# Redesigning a minibinder against a DUF3144 domain-containing protein

The target is a DUF3144 domain-containing protein from Alphaproteobacteria.

Target sequence: MPDDIDNLNRKSRRAAAKTEGALDTMAFLKLADKFIDVANRENRNIKASDVHMAFLFAAARYNAHVAKNVLDVDNHEVFVKEMAEQYKEMLRQHLGDESLEPKQEKPAAKPSKPEDFLAD

Starting minibinder, the first template: QDDYFRLRGNSRERLRRREPQAAHFLMRLLSIIVRHLARRGGRGHNSARVAELVRQLIRARRRMRRLLQ

This is the structural model for those sequences.
């Protein structure tokens, strides 16, 4: 029985460290779905395009708070560029997801202005 | 209201189908966070947080490799 108490303490600390702050892939998906559920609920009384714009504003504001106050990011512009690139890639992949297709035909897309969301 | 996030088979199978994509982006987002914390890691107050995020990143990379095989 050497180390029984010490071994239990190490197991307890590793279990806590393993779960503390850990966000596994399924928890990540479920959390994202919770935010989508809120947007869907608001969409009962508010146009989806307005909900979408408020969602984008809120995400940017919350993420800026996290970058400044939780992560203490030093170079804000590098952080902005890196996060914006990930958002662009996520958006492109979701736009290619067939489960999001509308039932009707998509128009040829109005090719007049789609690039303004990340122009600096 | 479409409940479009619940209508593709049962919810467990739907989540499993999306898991590789989520692991991919979670890994990339964690990598960004870890790099920024490591750049500031000389301050001391971030070292335990950086170690935890690195462990999360390693777990996410392992999960992604298993899901993509």

Nothing here was tested at the bench: the structures and the effects on binding are all a model's predictions.

## Helix 1 against Gln86 to His94

The first design carried one substitution, Q21M, in the binder's helix 1. In the template, Gln21 only grazed the target's Gln93 and His94. The change came out level in the prediction, so the template stayed as it was. Met21 did settle more firmly against both target residues, but the extra contact brought no predicted gain. One possible reason is that both neighbors are polar and offer little to a greasy side chain.

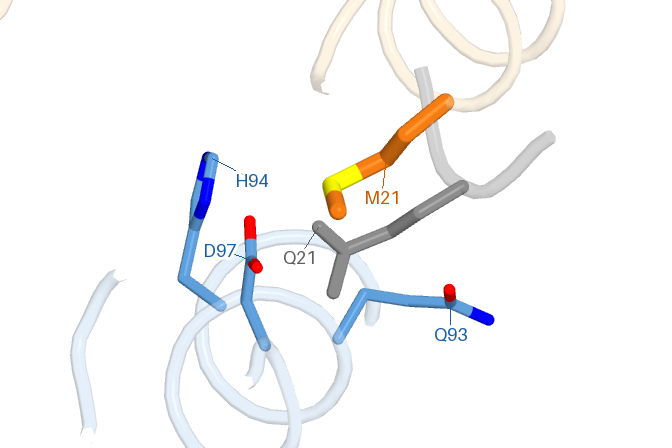
Close-up of Q21M with target residues Gln93, His94 and Asp97; the old side chain is gray, the new one orange and the target blue. These views use one predicted model apiece and draw its polar contacts as dashes; only those that persist from model to model count as bonds in the text.

The next design combined Q1P + R28K. Gln1, in the N-terminal loop, had no steady contact with the target. Arg28, in helix 1, packed against the target's Gln86, hydrogen-bonded to it and formed a salt bridge with Glu89. Predicted binding was about the same, and neither substitution was kept. Pro1 still touched nothing. Lys28 kept the salt bridge and the packing but lost the hydrogen bond. The binder also shifted, leaving its Arg6 near the target's Arg44, a like charge. Preserving the positive charge at 28 probably helped hold the design level.

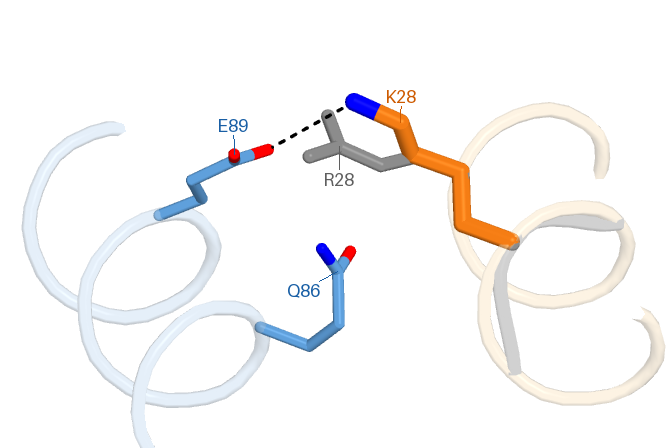
Close-up of R28K with target residues Gln86 and Glu89.

F25L came next, again in helix 1. Phe25 lay against the target's Glu89, Met90 and Gln93. This design was predicted to bind far more weakly, and the template kept its phenylalanine. The model could not place the binder reliably, so the contacts of Leu25 cannot be read. Leucine is greasy too, but it is smaller and has no aromatic ring, which may be what this spot misses.

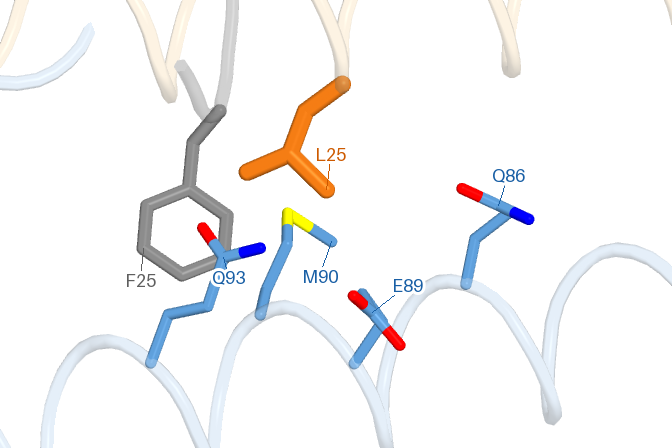
Close-up of F25L with target residues Gln86, Glu89, Met90 and Gln93.

The same position was then given a different side chain, F25H, starting from the same phenylalanine and the same three target neighbors. In silico it neither gained nor lost against the template, which was left unchanged. His25 still packed against Glu89, Met90 and Gln93 and added a hydrogen bond to Gln93, while the binder moved somewhat. Histidine is also a flat aromatic ring, which plausibly explains why it was tolerated better than leucine.

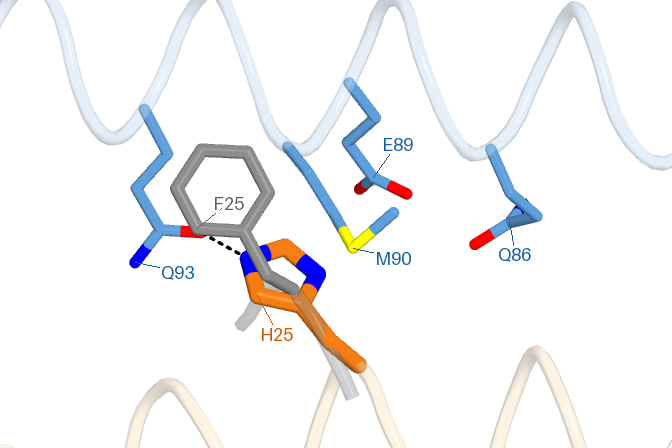
Close-up of F25H with target residues Gln86, Glu89, Met90 and Gln93.

## The N-terminal loop and the end of helix 2

R6T changed the binder's N-terminal loop. In the template, Arg6 had no steady target contact. The prediction put the design on a par with the template, which was retained. Thr6 brushed the target's Asn40 and the pose shifted. With no established contact to lose and only a faint one gained, little change is unsurprising.

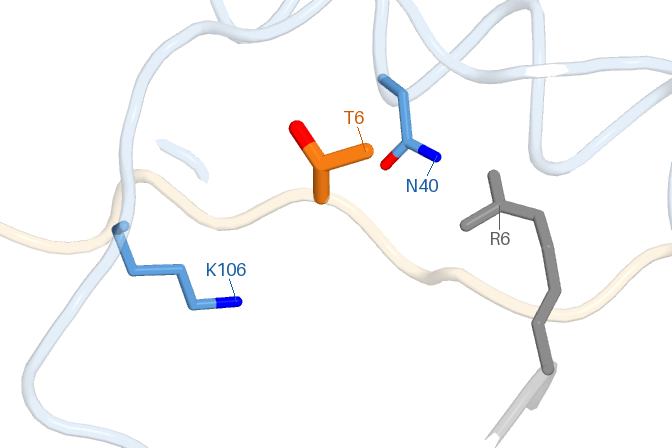
Close-up of R6T, with the old binder laid onto the new pose, and target residues Asn40 and Lys106.

R63E reversed a charge in helix 2, where Arg63 touched the target's Asp24 only lightly. Again the predicted binding was essentially unchanged, and Arg63 stayed. Glu63 made a similarly light contact with Thr25. Elsewhere, as the pose shifted, the binder's Arg49 gained a hydrogen bond to the backbone of the target's Val70, while its Arg6 came close to Arg44, a like charge. The old contact was slight, so reversing the charge may simply have had little to disturb.

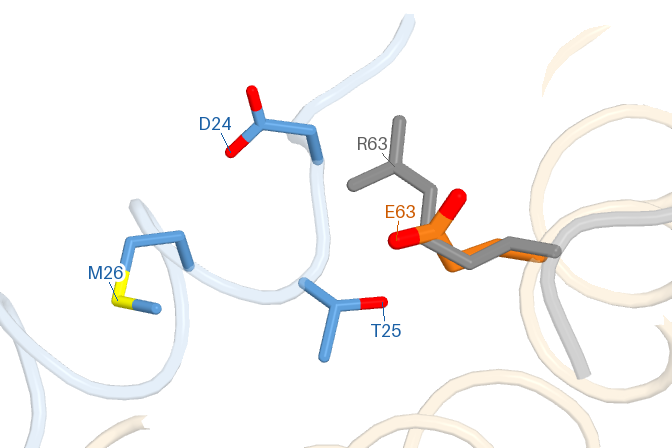
Close-up of R63E with target residues Asp24, Thr25 and Met26.

## The middle of helix 1

The next design paired L29F + I33F, two positions one helical turn apart. Leu29 packed against the target's Met83 and Gln86, and Ile33 against Leu71. This pair was predicted to bind more tightly, and both substitutions were carried into the new template. Phe29 reached Phe28, Met83, Gln86 and Met90; Phe33 covered Leu71, Phe79 and Met83. The pose shifted, and the binder's Arg40 lost a hydrogen bond to the backbone of Asp72. The likely reason for the gain is that larger aromatic side chains bury more of this greasy patch, though the design cannot say how much each one contributed.

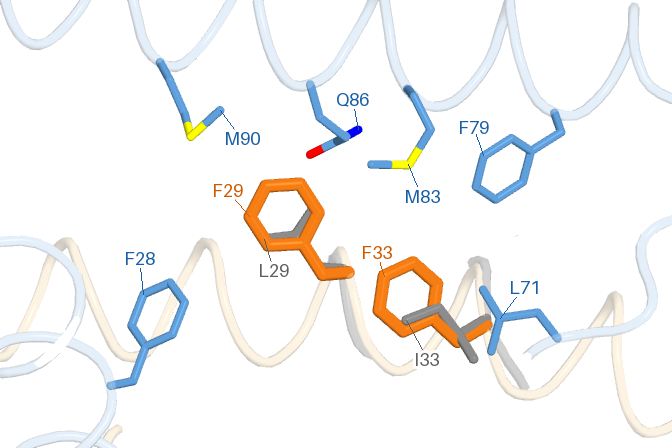
Close-up of L29F and I33F with target residues Phe28, Leu71, Phe79, Met83, Gln86 and Met90.

## Glu19 and the loop residue Phe5

E19Y + R55K followed. In the new template, Glu19 of helix 1 packed against the target's Met26, and Arg55 of helix 2 had no steady contact. The modelled interface deteriorated, so neither change was adopted. Tyr19 touched both Thr25 and Met26, and Lys55 grazed Glu20. The binder's Arg8 gained a salt bridge with Asp37, but Tyr4 lost its packing on Asn43 and Arg28 its hydrogen bond to Gln86. Those losses may outweigh the gains, though the two substitutions cannot be separated.

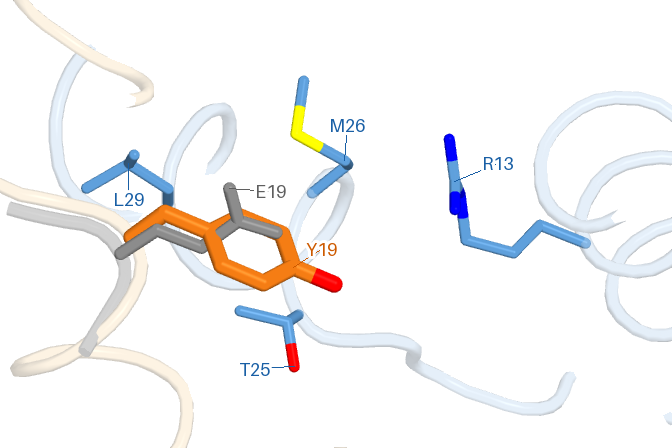
Close-up of E19Y with target residues Arg13, Thr25, Met26 and Leu29.

F5L + Q56T touched the N-terminal loop and helix 2. Phe5 made light contact with the target's Asn40 and Asn43; Gln56 had no steady contact. The design underperformed in silico, and the template did not change. Leu5 kept only a faint touch on Asn40, Thr56 remained out of contact, and Glu19 lost its packing on Met26 as the pose moved. The smaller side chain at position 5 is a possible cause, but the pairing leaves that unproven.

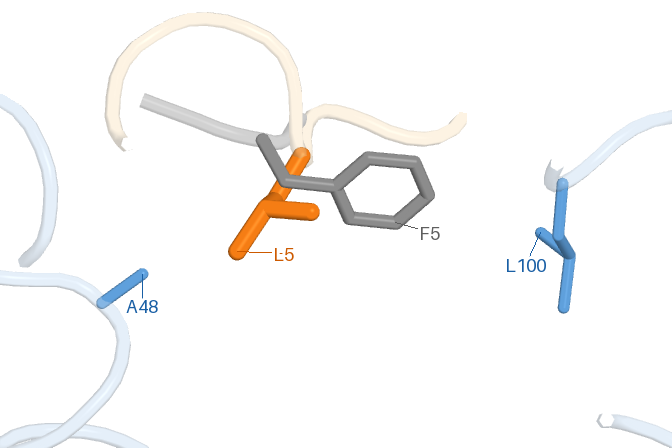
Close-up of F5L with target residues Ala48 and Leu100.

## Helix 1 from Leu71 to His94

F33T + R35K returned to the middle of helix 1. Phe33, carried in the template, packed against the target's Leu71, Phe79 and Met83, while Arg35 formed a salt bridge with Glu82. The pair was predicted to impair binding and was dropped. Thr33 barely reached Leu71, whereas Lys35 kept its salt bridge. Also lost were the binder's Arg28 hydrogen bond to Gln86 and Ile32's packing on Met83. A small, polar threonine probably fills this greasy patch poorly, although a contribution from R35K cannot be excluded.

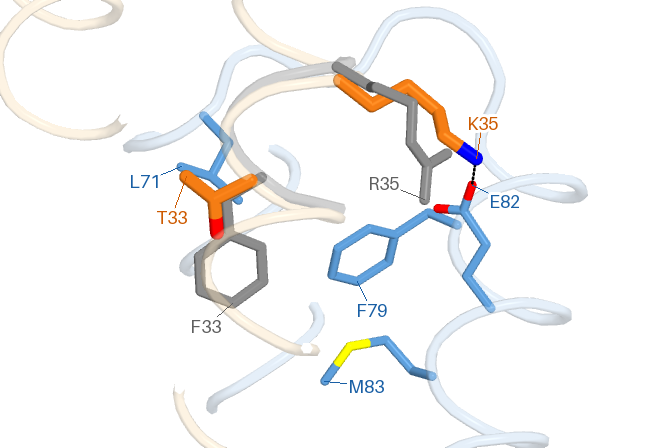
Close-up of F33T and R35K with target residues Leu71, Phe79, Glu82 and Met83.

E19K + Q21M changed two neighbors on the same helix. Glu19 packed against the target's Met26, and Gln21 now hydrogen-bonded to Gln93. This design came out behind in the prediction, leaving the template intact. Lys19 packed on Thr25 and Met26, and Met21 on Gln93 and His94. Tyr4 gained packing on the target's Arg44, but Phe33 lost its contact with Met83. Methionine cannot replace glutamine's hydrogen bond, which may be part of the cost; the charge reversal at 19 may be another.

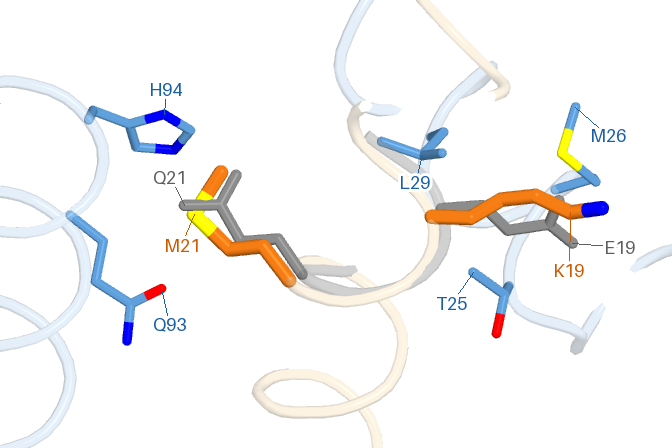
Close-up of E19K and Q21M with target residues Thr25, Met26, Leu29, Gln93 and His94.

## Helix 2 and the loop, from Asp24 to Asn43

A60V was a single substitution in helix 2, where Ala60 lightly touched the target's Thr25. It outperformed the template in silico and was carried forward, joining Phe29 and Phe33. Val60 packed against Asp24. Nearby, the binder's Glu19 gained a hydrogen bond to Thr25 and Leu26 began packing on the same residue, while Tyr4 lost its contact with Asn43. The slightly larger side chain probably fills space that alanine left open.

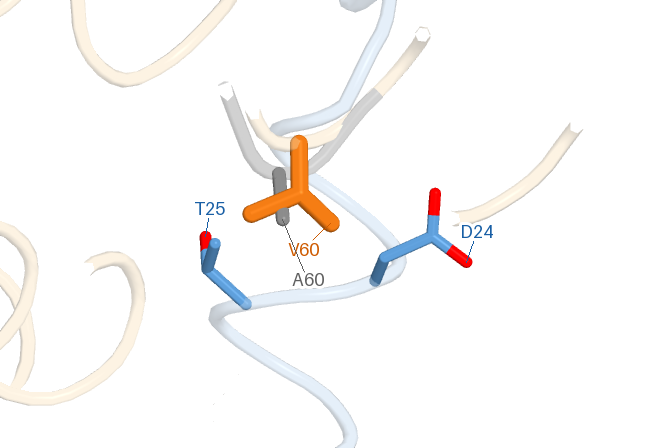
Close-up of A60V with target residues Asp24 and Thr25.

F5L + E19R then tested two positions seen before. Phe5 still made light contact with the target's Asn40 and Asn43, and Glu19 now packed on Thr25 and Met26 and hydrogen-bonded to Thr25. The pair was predicted to bind more weakly, so both original residues remained. Leu5 had no steady contact. Arg19 kept the packing but not the hydrogen bond, and Leu26 lost its hold on Thr25. The missing polar contact at Thr25 is a plausible factor, but the loss cannot be assigned to either change.

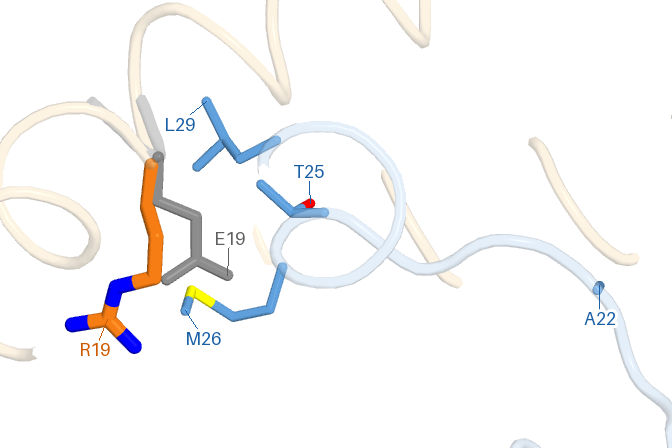
Close-up of E19R with target residues Ala22, Thr25, Met26 and Leu29.

R6T + R63E combined two substitutions already tried singly on the starting design. The template had since changed: Arg6 now formed a salt bridge with the target's Asp37, and Arg63 packed on Gly21 and Ala22. Together they fell behind the template in the prediction and were not kept. Thr6 packed on Asn40, and Glu63 only skimmed Thr25. Gln56 gained a hydrogen bond to the backbone of the target's Leu23, but Glu19's hydrogen bond and Leu26's packing, both at Thr25, disappeared. Uncharged threonine cannot form the salt bridge with Asp37, a likely part of the loss.

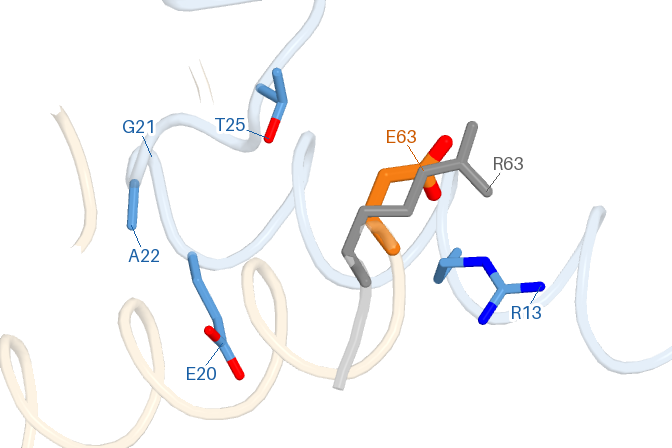
Close-up of R63E with target residues Arg13, Glu20, Gly21, Ala22 and Thr25.

## Phe25 revisited

F25H + R43K put histidine back at position 25, this time in the improved template. Phe25 packed on the target's Glu89, Met90 and Gln93; Arg43, in the loop between the helices, had no steady contact. The pair was predicted to impair binding, and the template stood. His25 kept all three contacts and added a hydrogen bond to Gln93, while Lys43 still touched nothing. Away from these sites, Glu19's hydrogen bond and Leu26's packing at Thr25 were lost, as was His36's packing on Val78. The direct contacts at position 25 do not explain the drop.

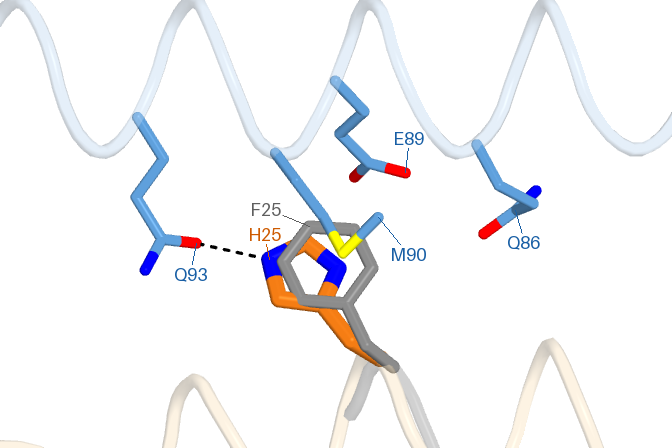
Close-up of F25H beside target residues Gln86, Glu89, Met90 and Gln93.

E19R + F25H replaced two helix 1 residues at once. Glu19 packed on the target's Thr25 and Met26 with a hydrogen bond to Thr25, and Phe25 sat against Glu89, Met90 and Gln93. This too was predicted to bind more weakly, and neither substitution went forward. Arg19 kept its packing but lost the hydrogen bond; His25 kept its packing and gained one to Gln93. Gln21 also packed on Gln93, while Leu26 let go of Thr25 and His36 of Val78. The lost polar contact at Thr25 may matter, but the two changes remain entangled.

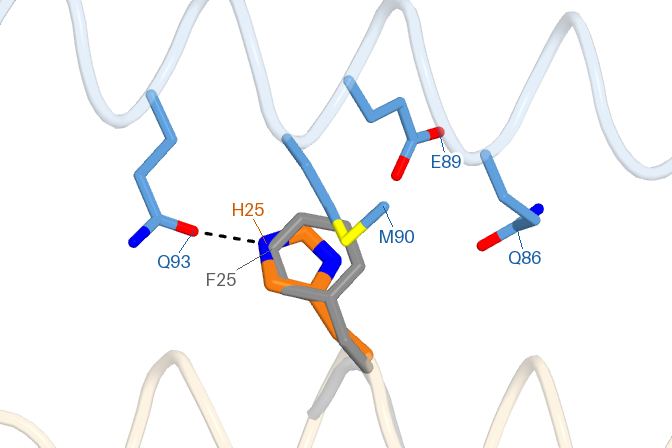
Close-up of F25H, from the design that also carried E19R, with target residues Gln86, Glu89, Met90 and Gln93.

## His36 and the arginines of helix 2

H36Y + R66H joined the end of helix 1 to helix 2. His36 packed on the target's Val73, Val78 and Phe79 and hydrogen-bonded to Glu82; Arg66 hydrogen-bonded to the backbone of Lys18. The modelled interface deteriorated, and both original residues stayed. Tyr36 kept the Glu82 bond and added one to the backbone of Phe79, but no longer packed on Val78. His66 had no steady contact. Ile32 and Phe33 both lost Phe79, and Arg40 lost its salt bridge with Asp72. Tyrosine's greater bulk may have disturbed these neighbors, though R66H also removed a contact.

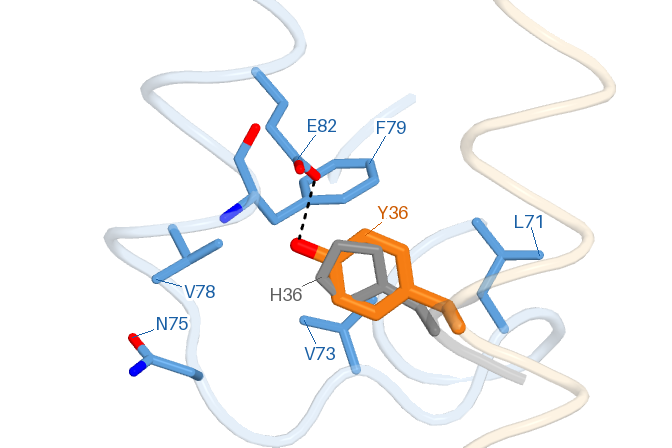
Close-up of H36Y with target residues Leu71, Val73, Asn75, Val78, Phe79 and Glu82.

H36Y + R59Y kept the tyrosine but changed a different arginine. His36 had the same contacts as before, while Arg59 packed on the target's Glu20 and formed a salt bridge with Asp24. Predicted binding was far weaker, and the template was unchanged. Tyr36 made the same contacts as in the previous design. Tyr59 packed on Ala22 and Asp24 without the salt bridge. Arg39 gained a salt bridge with Asp74, but Ile32 and Phe33 again lost Phe79, and Leu26 lost Thr25. Losing a positive charge beside Asp24 probably added to the damage, although the pair does not isolate it.

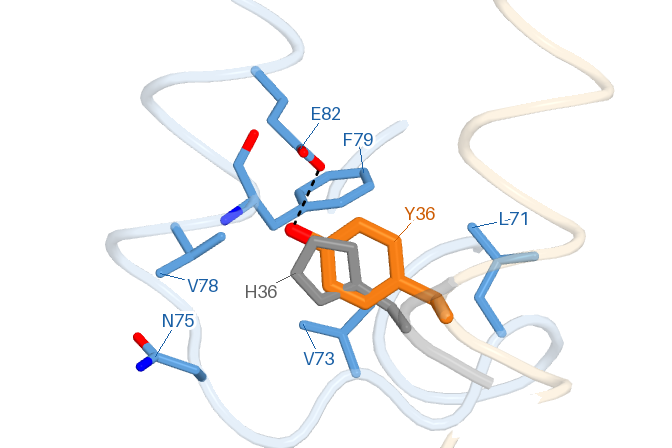
Close-up of H36Y, from the design that also carried R59Y, with target residues Leu71, Val73, Asn75, Val78, Phe79 and Glu82.

## The best design and what this target wants

The best design is the starting minibinder with L29F, I33F and A60V. It is predicted to bind far more tightly than the start, with a confidently modelled interface.

Final sequence: QDDYFRLRGNSRERLRRREPQAAHFLMRFLSIFVRHLARRGGRGHNSARVAELVRQLIRVRRRMRRLLQ

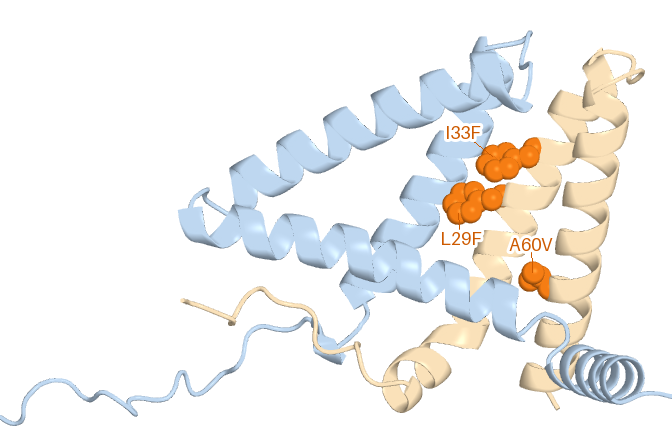
The whole final complex, with the target pale blue, the binder pale orange and the side chains that differ from the start shown as orange spheres.

The predictions favor a helix 1 that presents large, greasy side chains to the target's Phe28, Leu71, Phe79, Met83 and Met90. Phenylalanine at 29 and 33 suits that patch, although the two arrived together. Threonine at 33 lost most of the contact in a design that fell behind, so small polar residues look like a poor choice there. Position 25 favors an aromatic side chain: leucine was strongly disfavored, and histidine held level in the starting design but appeared only in weaker pairs later. Phenylalanine is the safer choice.

Around this core, the target's acidic residues favor positive charge. Arg18 pairs with Asp33, Arg28 with Glu89, Arg35 with Glu82, Arg40 with Asp72 and Asp74, and Arg59 with Asp24. Lysine preserved the salt bridges at 28 and 35, but its effect at 35 was never isolated. Arg6 could be replaced without predicted cost before it paired with Asp37; afterward, its loss came in a weaker design.

Glu19 is an exception among these arginines, with a hydrogen bond to Thr25 in the final design. Tyrosine, lysine and arginine there all came out behind, though always alongside another substitution. The same caution applies to Phe5, where leucine twice appeared in weaker pairs, and to His36, where tyrosine did. On helix 2, the modest growth from alanine to valine at 60 was favored on its own. The broader lesson is to fill the greasy patch, keep positive charge facing the acidic residues, and avoid judging a substitution by its own contacts alone, because several weaker designs lost contacts elsewhere.